Client: How does a small protein grip a site where a little hydrophobic surface lies among polar side chains, positive charges and exposed backbone? The target is an HTH cro/C1-type domain-containing protein.

Target sequence: MPIVVDIDVMLARRKMSVGELAERVGITPANLAVLKNGRAKAVRFTTLAALCEVLGCQPGDLLRWEPDERGAEARPGGPAAAEEAVEA

Starting minibinder: MSKKEEMLRKFFDRAQFDEETQDKMVKKLINVDFTDEKKRKRAVEVTADYWRDEVKKNYNISEEDLKAAYKEAKKELKKFFGKIRELELAER

Computed backbone of the complex, before any changes:
């Protein structure tokens, strides 16, 4: 089961754009978009460290493990309901 | 190592290719004439396809998000290979 690398909260707290974060971390904006919107099977420790340094946080602030099926249950597009975004 | 190779390896590291794939891509691209528009466009497509494969290997991501990121990756590659073109023109 892949790991969620959740940077959205930290981007908002730092009022930092995705492009600025990508530049400071040393990865392409396209790769940062994948990291932000996907669920990682692998991520370099050097990338994780750079994220922590730029965002002023610890790896535990960015990493969560979530079962894949929980993401589908959190979607308001289903008529069933707007659950809390536990996968966020 | 040549300036061109240095630029290629630095970009591919930023694009998060693993070392094995970086070596393959450098071998494919080092002798490409980036001043030739057709060859440069083909290099964008080939590299973007390799990048998409790396993303699929390392991430679970929706088709929509992958398609958007792939489009952005092509824009980034066009800009980067344009810099390689400028390097090659300056060496003339």
């Amino acid at each position: 089961m892949p790991i969620v690398v959740d940077i959205d909260v930290m981007l908002a707290r730092r009022k930092m754009s995705v492009g600025e974060l990508a530049e400071r971390v040393g990865i392409t904006p396209a790769n940062l978009a994948v990291l932000k919107n996907g669920r990682a099977k692998a991520v370099r420790f050097t990338t994780l460290a750079a994220l922590c340094e730029v965002l002023g946080c610890q790896p535990g602030d960015l990493l969560r493990w979530e079962p894949d099926e929980r993401g589908a249950e959190a979607r308001p597009g289903g008529p069933a309901a707007a659950e809390e975004a536990v996968e966020a | 190592m040549s300036k061109k190779e240095e630029m290629l390896r630095k970009f591919f590291d930023r694009a998060q290719f693993d070392e094995e794939t970086q070596d393959k891509m450098v071998k494919k691209l080092i002798n490409v004439d980036f001043t030739d528009e057709k060859k440069r466009k083909r290099a964008v497509e080939v590299t973007a396809d390799y990048w998409r494969d790396e993303v699929k290997k390392n991430y679970n991501i929706s088709e929509e998000d992958l398609k958007a990121a792939y489009k952005e990756a092509k824009k980034e590659l066009k800009k980067f290979f344009g810099k390689i073109r400028e390097l090659e023109l300056a060496e003339r």

Consultant: It has to cover the nonpolar patch while giving new partners to polar groups that lose their water. Every structure and binding effect discussed here is predicted, not measured.

In the starting design, the first parent, the end of helix 1 and the following loop meet target Thr28, Asn31 and Arg44. Helix 3 and the next loop cover target Val34 and pair with nearby backbone, while helix 4 lies against target Ala30.

Client: What happens with Asp13His, Arg14Tyr and Phe17Thr?

Consultant: Predicted affinity falls sharply. In helix 1, His13 loses the aspartate's salt bridge to target Arg44, and loop residue 17 loses its backbone hydrogen bond to the same arginine. Binder Tyr14 keeps the old contacts with target Gly26, Ile27 and Thr28. Releasing Arg44 plausibly contributes, but the replacements cannot be separated.

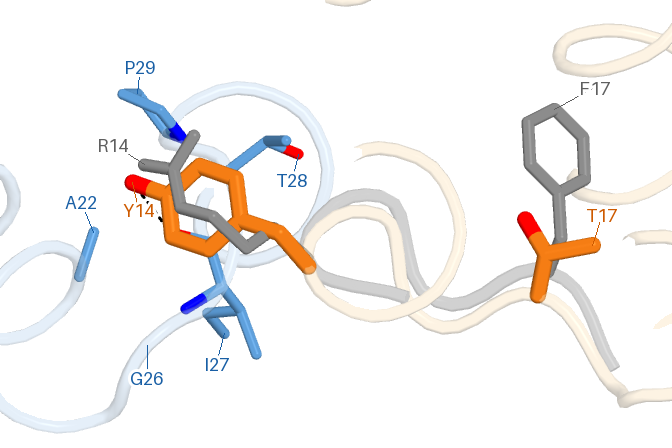
Arg14Tyr and Phe17Thr near target Gly26, Ile27 and Thr28, with the old binder overlaid on the new pose, old side chains gray, new ones orange and target residues blue. Each close-up shows one of several predicted models, with close polar atoms joined by dashes; the text follows the consensus of the predictions, so the two can differ.

Client: And Trp51Tyr, Val55Phe and Ala69Trp?

Consultant: Computed binding is about level, so the parent stays. In helix 3, Tyr51 gives up tryptophan's packing against target Ala30 and Val34 but adds a hydrogen bond to Thr28, while binder Phe55 still covers Val34. Trp69 reaches both nonpolar residues from helix 4. The binder shifts and loses its salt bridge to target Arg44, so gains and losses may cancel.

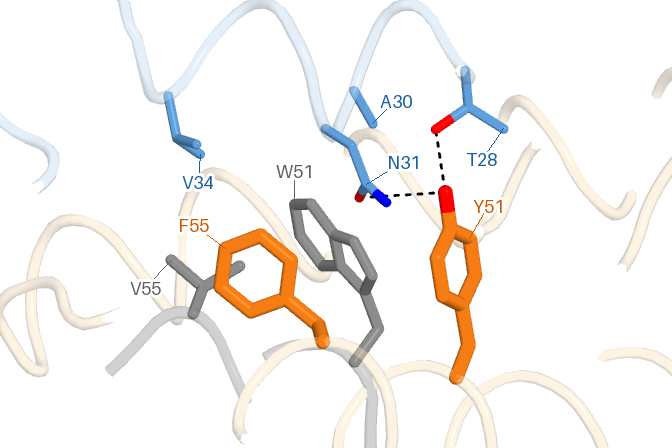
Trp51Tyr and Val55Phe beside target Thr28, Ala30, Asn31 and Val34.

Client: What about Asp13Asn with Arg14Asn?

Consultant: This mutant is predicted to bind worse. Binder Asn13 offers target Arg44 a neutral hydrogen bond in place of a salt bridge. The shorter Asn14 keeps the backbone bond to target Thr28 but no longer rests against it. Either loss could matter.

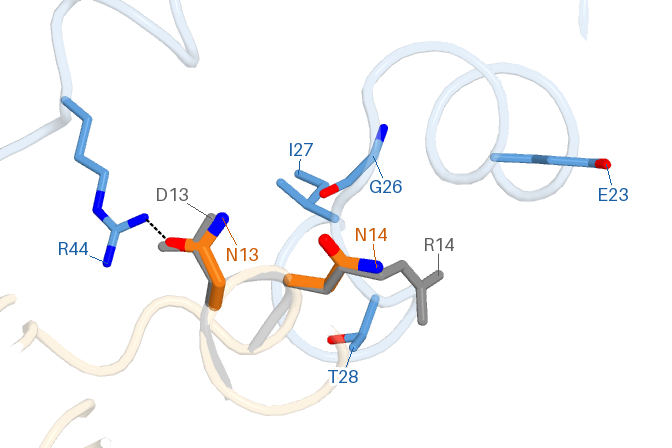
Arg14Asn and Asp13Asn with target Gly26, Ile27, Thr28 and Arg44.

Client: How do Arg14Tyr and Gln16Tyr fare?

Consultant: They rank far lower. In the parent, loop residue Gln16 fits against target Ile27 and Asn31 and hydrogen-bonds to Thr47. A ring may be too bulky there, but the mutant cannot be placed reliably, so that remains a guess.

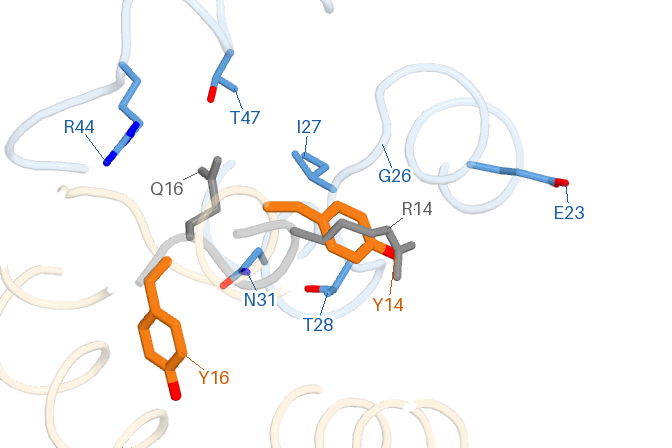
Arg14Tyr and Gln16Tyr near target Ile27, Thr28, Asn31 and Thr47.

Client: Suppose Arg14Tyr comes with Gln16Glu?

Consultant: Computed binding goes down. Binder Glu16, shaped much like glutamine, keeps the bond to target Thr47 and adds contact with Arg44. Binder Tyr14 adds a hydrogen bond to the backbone of target Ile27. These contacts do not explain the decline.

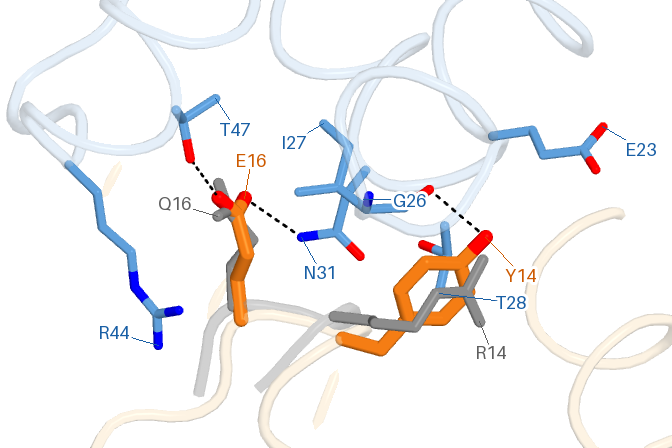
Arg14Tyr and Gln16Glu beside target Ile27, Thr28, Arg44 and Thr47.

Client: And Gln16Glu with Ala73Met?

Consultant: Predicted affinity hardly moves, and neither replacement is kept. Binder Glu16 bonds to target Asn31 and Thr47, and Met73 extends from helix 4 onto target Thr28 and Ala30, while a backbone bond to target Lys41 disappears. This suggests Tyr14 is the previous mutant's liability, although Met73 could be masking a cost of glutamate.

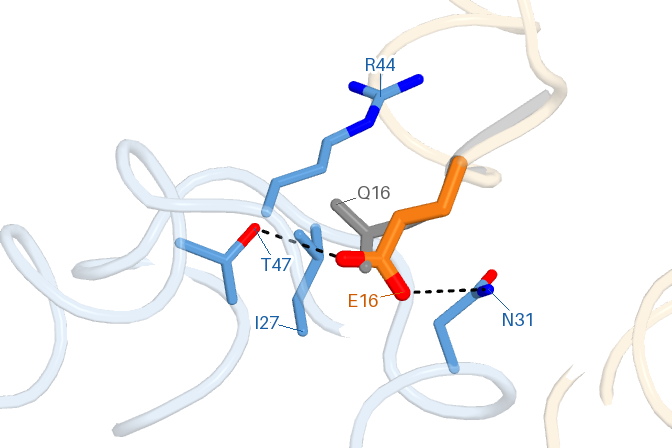
Gln16Glu among target Ile27, Asn31, Arg44 and Thr47.

Client: What do Gln16Ser and Asn58Met do?

Consultant: The calculation strongly disfavors them. Binder Ser16 hydrogen-bonds to target Asn31 but seems too short to reach Ile27 or Thr47. At the end of helix 3, Asn58 pairs its backbone with target Lys41 and Ala42, whereas Met58 holds only Lys41. Even backbone bonds may depend on the side chains around them.

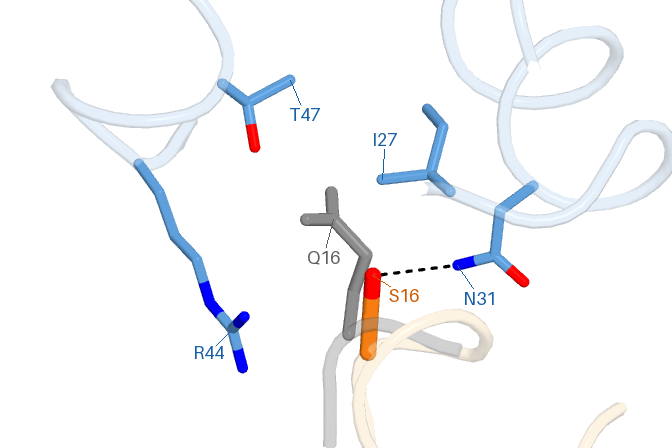
Gln16Ser with target Ile27, Asn31, Arg44 and Thr47.

Client: How about Trp51Phe and Asp65Asn?

Consultant: The pair ranks lower. Binder Trp51 spans target Ala30, Asn31 and Val34 and hydrogen-bonds to Asn31. Phenylalanine, smaller and without a ring NH, retains only Ala30. In helix 4, Asn65 meets target Asn37 as aspartate does, making position 51 the likelier cause, though the lost charge could also count.

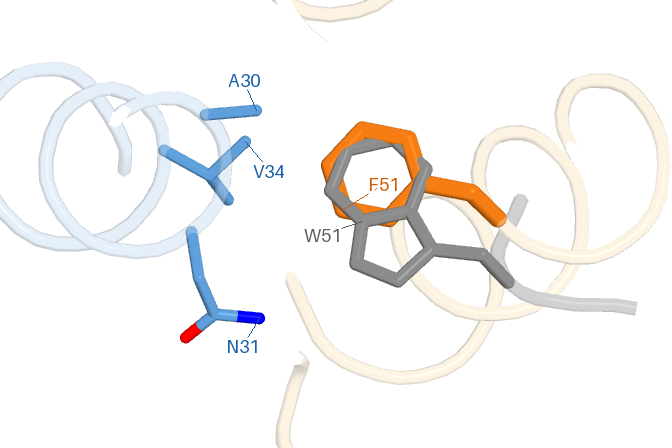
Trp51Phe facing target Ala30, Asn31 and Val34.

Client: What follows from Arg14Asn, Lys56Trp and Asp65Asn?

Consultant: Computed binding drops steeply. Binder Asn14 stops packing against target Ile27 and Thr28. In helix 3, Trp56 loses the backbone bond to target Lys41 and only grazes target Arg75. Binder Asn65 remains against target Asn37. The cost may be shared among the replacements.

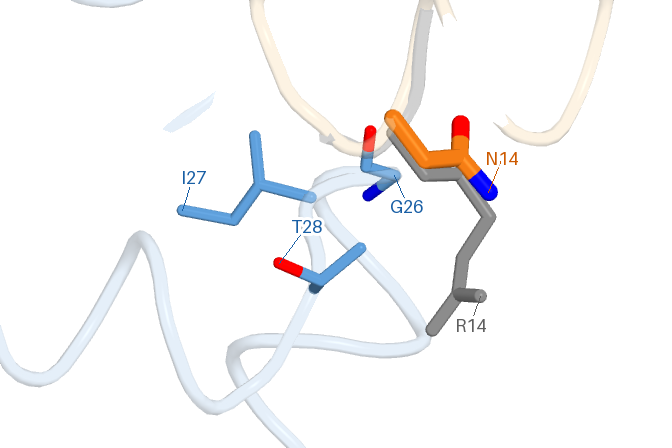
Arg14Asn near target Gly26, Ile27 and Thr28, with the old binder overlaid on the new pose.

Client: And Phe17Trp, Lys56Phe and Asn58Lys?

Consultant: This mutant is predicted to bind much worse, and it has no dependable bound arrangement. In the parent, these positions use their backbone to hold target Arg44, Lys41 and Ala42. Larger side chains might disturb that fit, and Lys58 brings positive charge toward an already basic stretch.

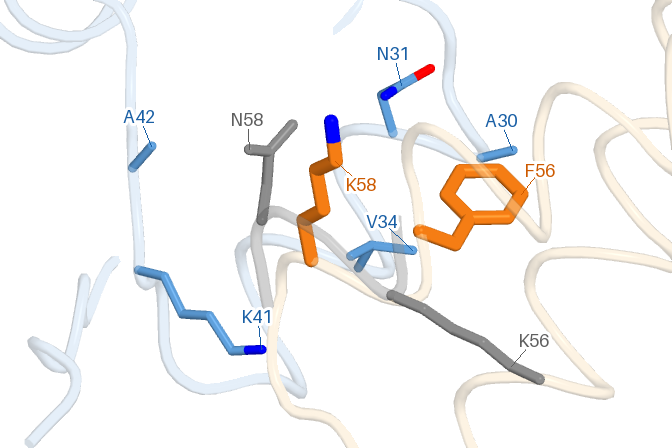
Lys56Phe and Asn58Lys near target Val34, Lys41 and Ala42, with the mutant overlaid on the parent's pose.

Client: What of Ala15Asn, Glu72Asp and Glu76Arg?

Consultant: Predicted affinity falls a long way. The parent's Ala15, ending helix 1, bonds through its backbone to target Asn31, while both helix 4 glutamates touch target Ala30. Crowding at 15 or charge reversal at 76 could be responsible, but the new contacts are too uncertain to tell.

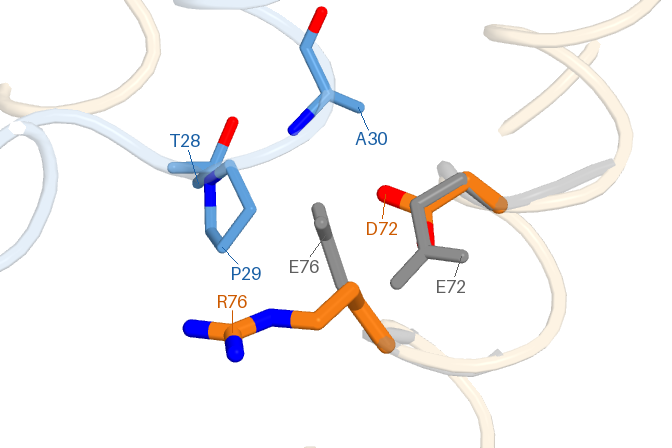
Glu76Arg and Glu72Asp near target Thr28, Pro29 and Ala30, with the mutant overlaid on the parent's pose.

Client: What comes of Arg14Glu, Lys57Glu and Glu76Phe?

Consultant: They are heavily disfavored by the calculation, which finds no convincing placement for the binder. In the parent, Arg14 lies along target Gly26 to Thr28, Lys57 of helix 3 just skims target Lys41, and Glu76 hydrogen-bonds to the backbone of target Ala30. A phenyl ring cannot supply that bond, and Glu14 might be repelled by nearby target Glu23. Both explanations are tentative.

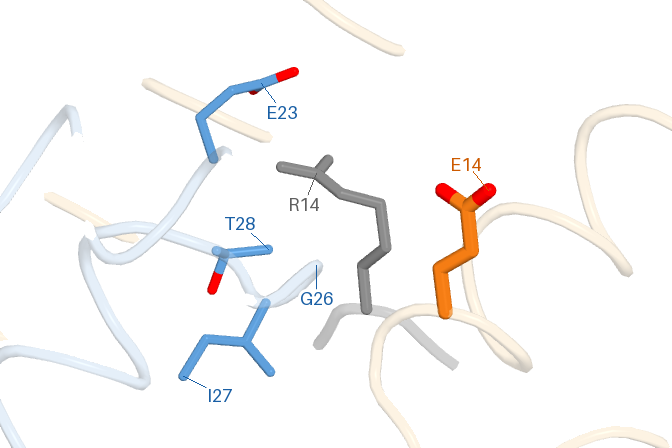
Arg14Glu near target Glu23, Gly26, Ile27 and Thr28, with the mutant overlaid on the parent's pose.

Client: How do Glu72Ala and Ala73Glu fare?

Consultant: Predicted affinity rises, and this mutant becomes the parent. The carboxylate effectively moves one step around helix 4. Where Ala73 only brushes target Ala30, Glu73 lies against both Ala30 and Thr28 and hydrogen-bonds to the threonine. That apparently outweighs binder residues 72 and 76 largely letting go of Ala30, though removing Glu72 might itself help. The earlier Met73 touches the same two residues without a hydrogen bond, hinting that the polar tip matters.

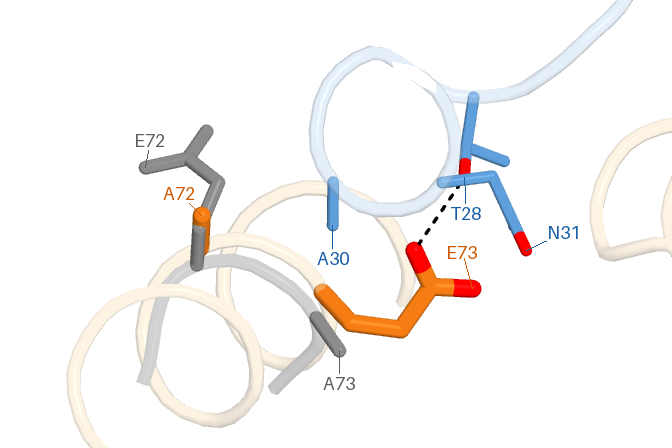
Ala73Glu and Glu72Ala beside target Thr28, Ala30 and Asn31.

Client: On that parent, what do Phe17Gln and Ala69Phe do?

Consultant: The mutant ranks far lower, and its position on the target is uncertain. The parent's Phe17 holds target Arg44 through its backbone, so its ring may serve to brace the binder's own loop. Ala69 in helix 4 sits just within reach of target Ala30 and Val34. A ring might crowd that space, but the earlier Trp69 is tolerated alongside replacements at 51 and 55, so size alone is not a sufficient explanation.

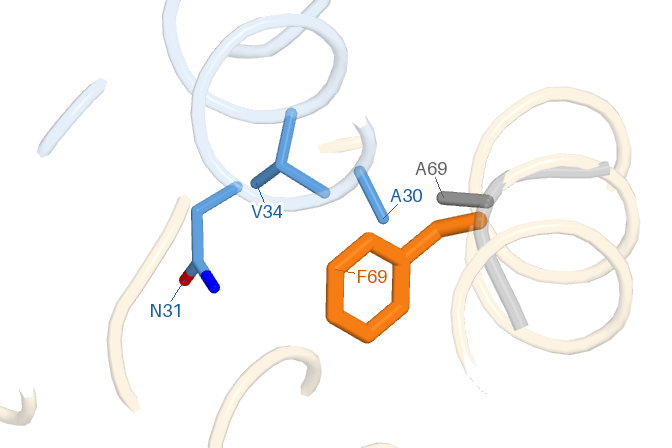
Ala69Phe near target Ala30, Asn31 and Val34, with the mutant overlaid on the parent's pose.

Client: And Ala15Ser with Gln16Glu?

Consultant: Computed binding goes down sharply. The parent's Ala15 backbone bonds to target Asn31, and Gln16 engages target Ile27, Asn31, Arg44 and Thr47. The mutant's contacts cannot be trusted. Since Glu16 appears earlier in a mutant with no net change, suspicion falls on serine, which is more polar and less suited to a helix than alanine, or on the combination in this parent.

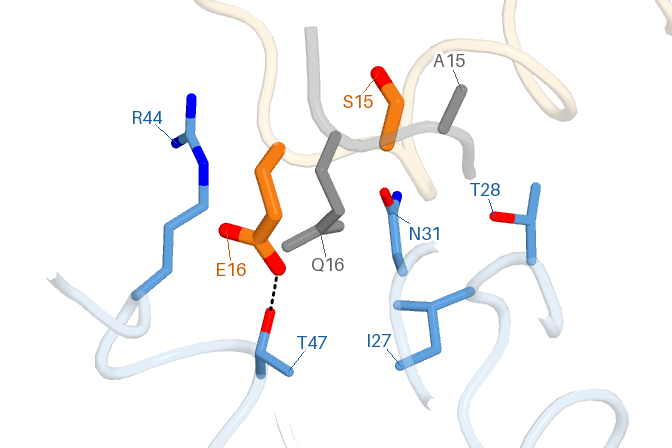
Gln16Glu and Ala15Ser among target Ile27, Thr28, Asn31, Arg44 and Thr47.

Client: What about Arg14Met and Tyr59Leu?

Consultant: That mutant is predicted to bind much worse, with no reliable picture of the complex. In the loop after helix 3, the parent's Tyr59 covers target Val34, Leu35 and Ala40, and leucine may be too small to do the same. Met14 keeps much of arginine's length but loses its charge beside the target's Gly26 to Thr28 loop. Either replacement could be costly.

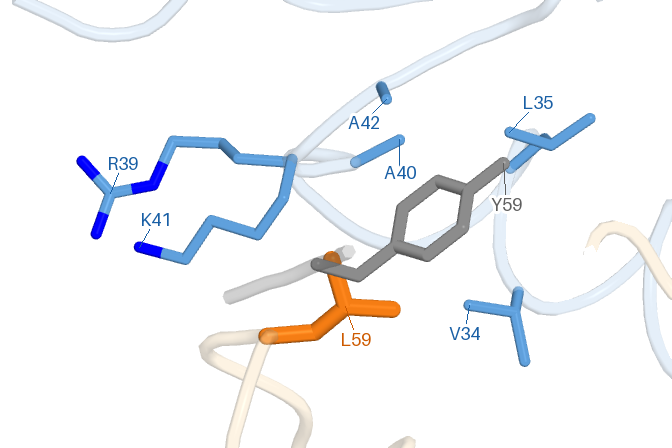
Tyr59Leu near target Val34, Leu35 and Ala40.

Client: What happens with Phe12Leu, Asp53Ala and Asn60Lys?

Consultant: The calculation favors them, and all three are carried forward. In the loop after helix 3, Lys60 keeps asparagine's contact with target Pro2 and its backbone pairing with Arg39, stops packing against Lys41, and gains a salt bridge to target Asp68. That new charge pair is the most visible explanation, and it comes despite the loss of backbone bonds from binder Lys56 and Lys57 to target Lys41 and of Arg14's contact with target Ile27. Positions 12 in helix 1 and 53 in helix 3 make no lasting contact with the target before or after, but they could contribute through the binder's fold or charge.

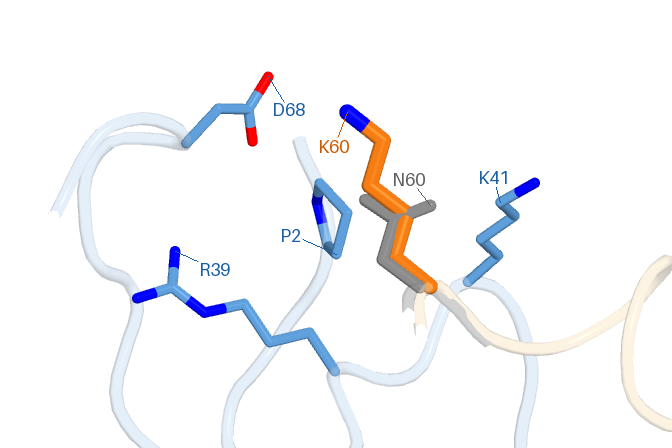
Asn60Lys with target Pro2, Arg39, Lys41 and Asp68, with the old binder overlaid on the new pose.

Client: Which design comes out best overall?

Consultant: This last mutant, which is predicted to bind far better than the starting design and has a confidently modelled interface. It carries Phe12Leu, Asp53Ala, Asn60Lys, Glu72Ala and Ala73Glu.

Final minibinder: MSKKEEMLRKFLDRAQFDEETQDKMVKKLINVDFTDEKKRKRAVEVTADYWRAEVKKNYKISEEDLKAAYKAEKKELKKFFGKIRELELAER

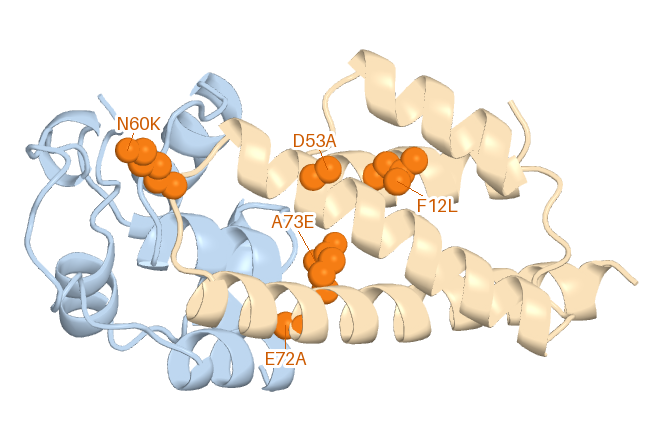
The whole final complex, with the target pale blue, the binder pale orange and the side chains that differ from the start as orange spheres.

Client: So what does this target want from a binder?

Consultant: The predictions favor a nonpolar centre over target Ala30, Val34 and Leu35, built from binder Trp51, Val55, Tyr59 and Ile61, with the tryptophan also hydrogen-bonding to target Asn31. Around it they favor polar side chains matched to their partners in charge and reach: binder Asp13 for target Arg44, Gln16 for target Thr47, Glu73 for target Thr28 and Lys60 for target Asp68. Backbone bonds from binder positions 14, 15, 17, 58 and 60 complete the interface, and the best design keeps Arg14, Ala15, Phe17 and Asn58.

The calculation disfavors mutants that remove the charge at 13, replace Arg14, enlarge Ala15, put a very short or aromatic residue at 16, or swap Glu76 for a basic or aromatic one. The same goes for those with phenylalanine at 51, a ring at 56 or leucine at 59. Because every replacement comes with others, these are preferences inferred from combinations, and no single residue's share is settled.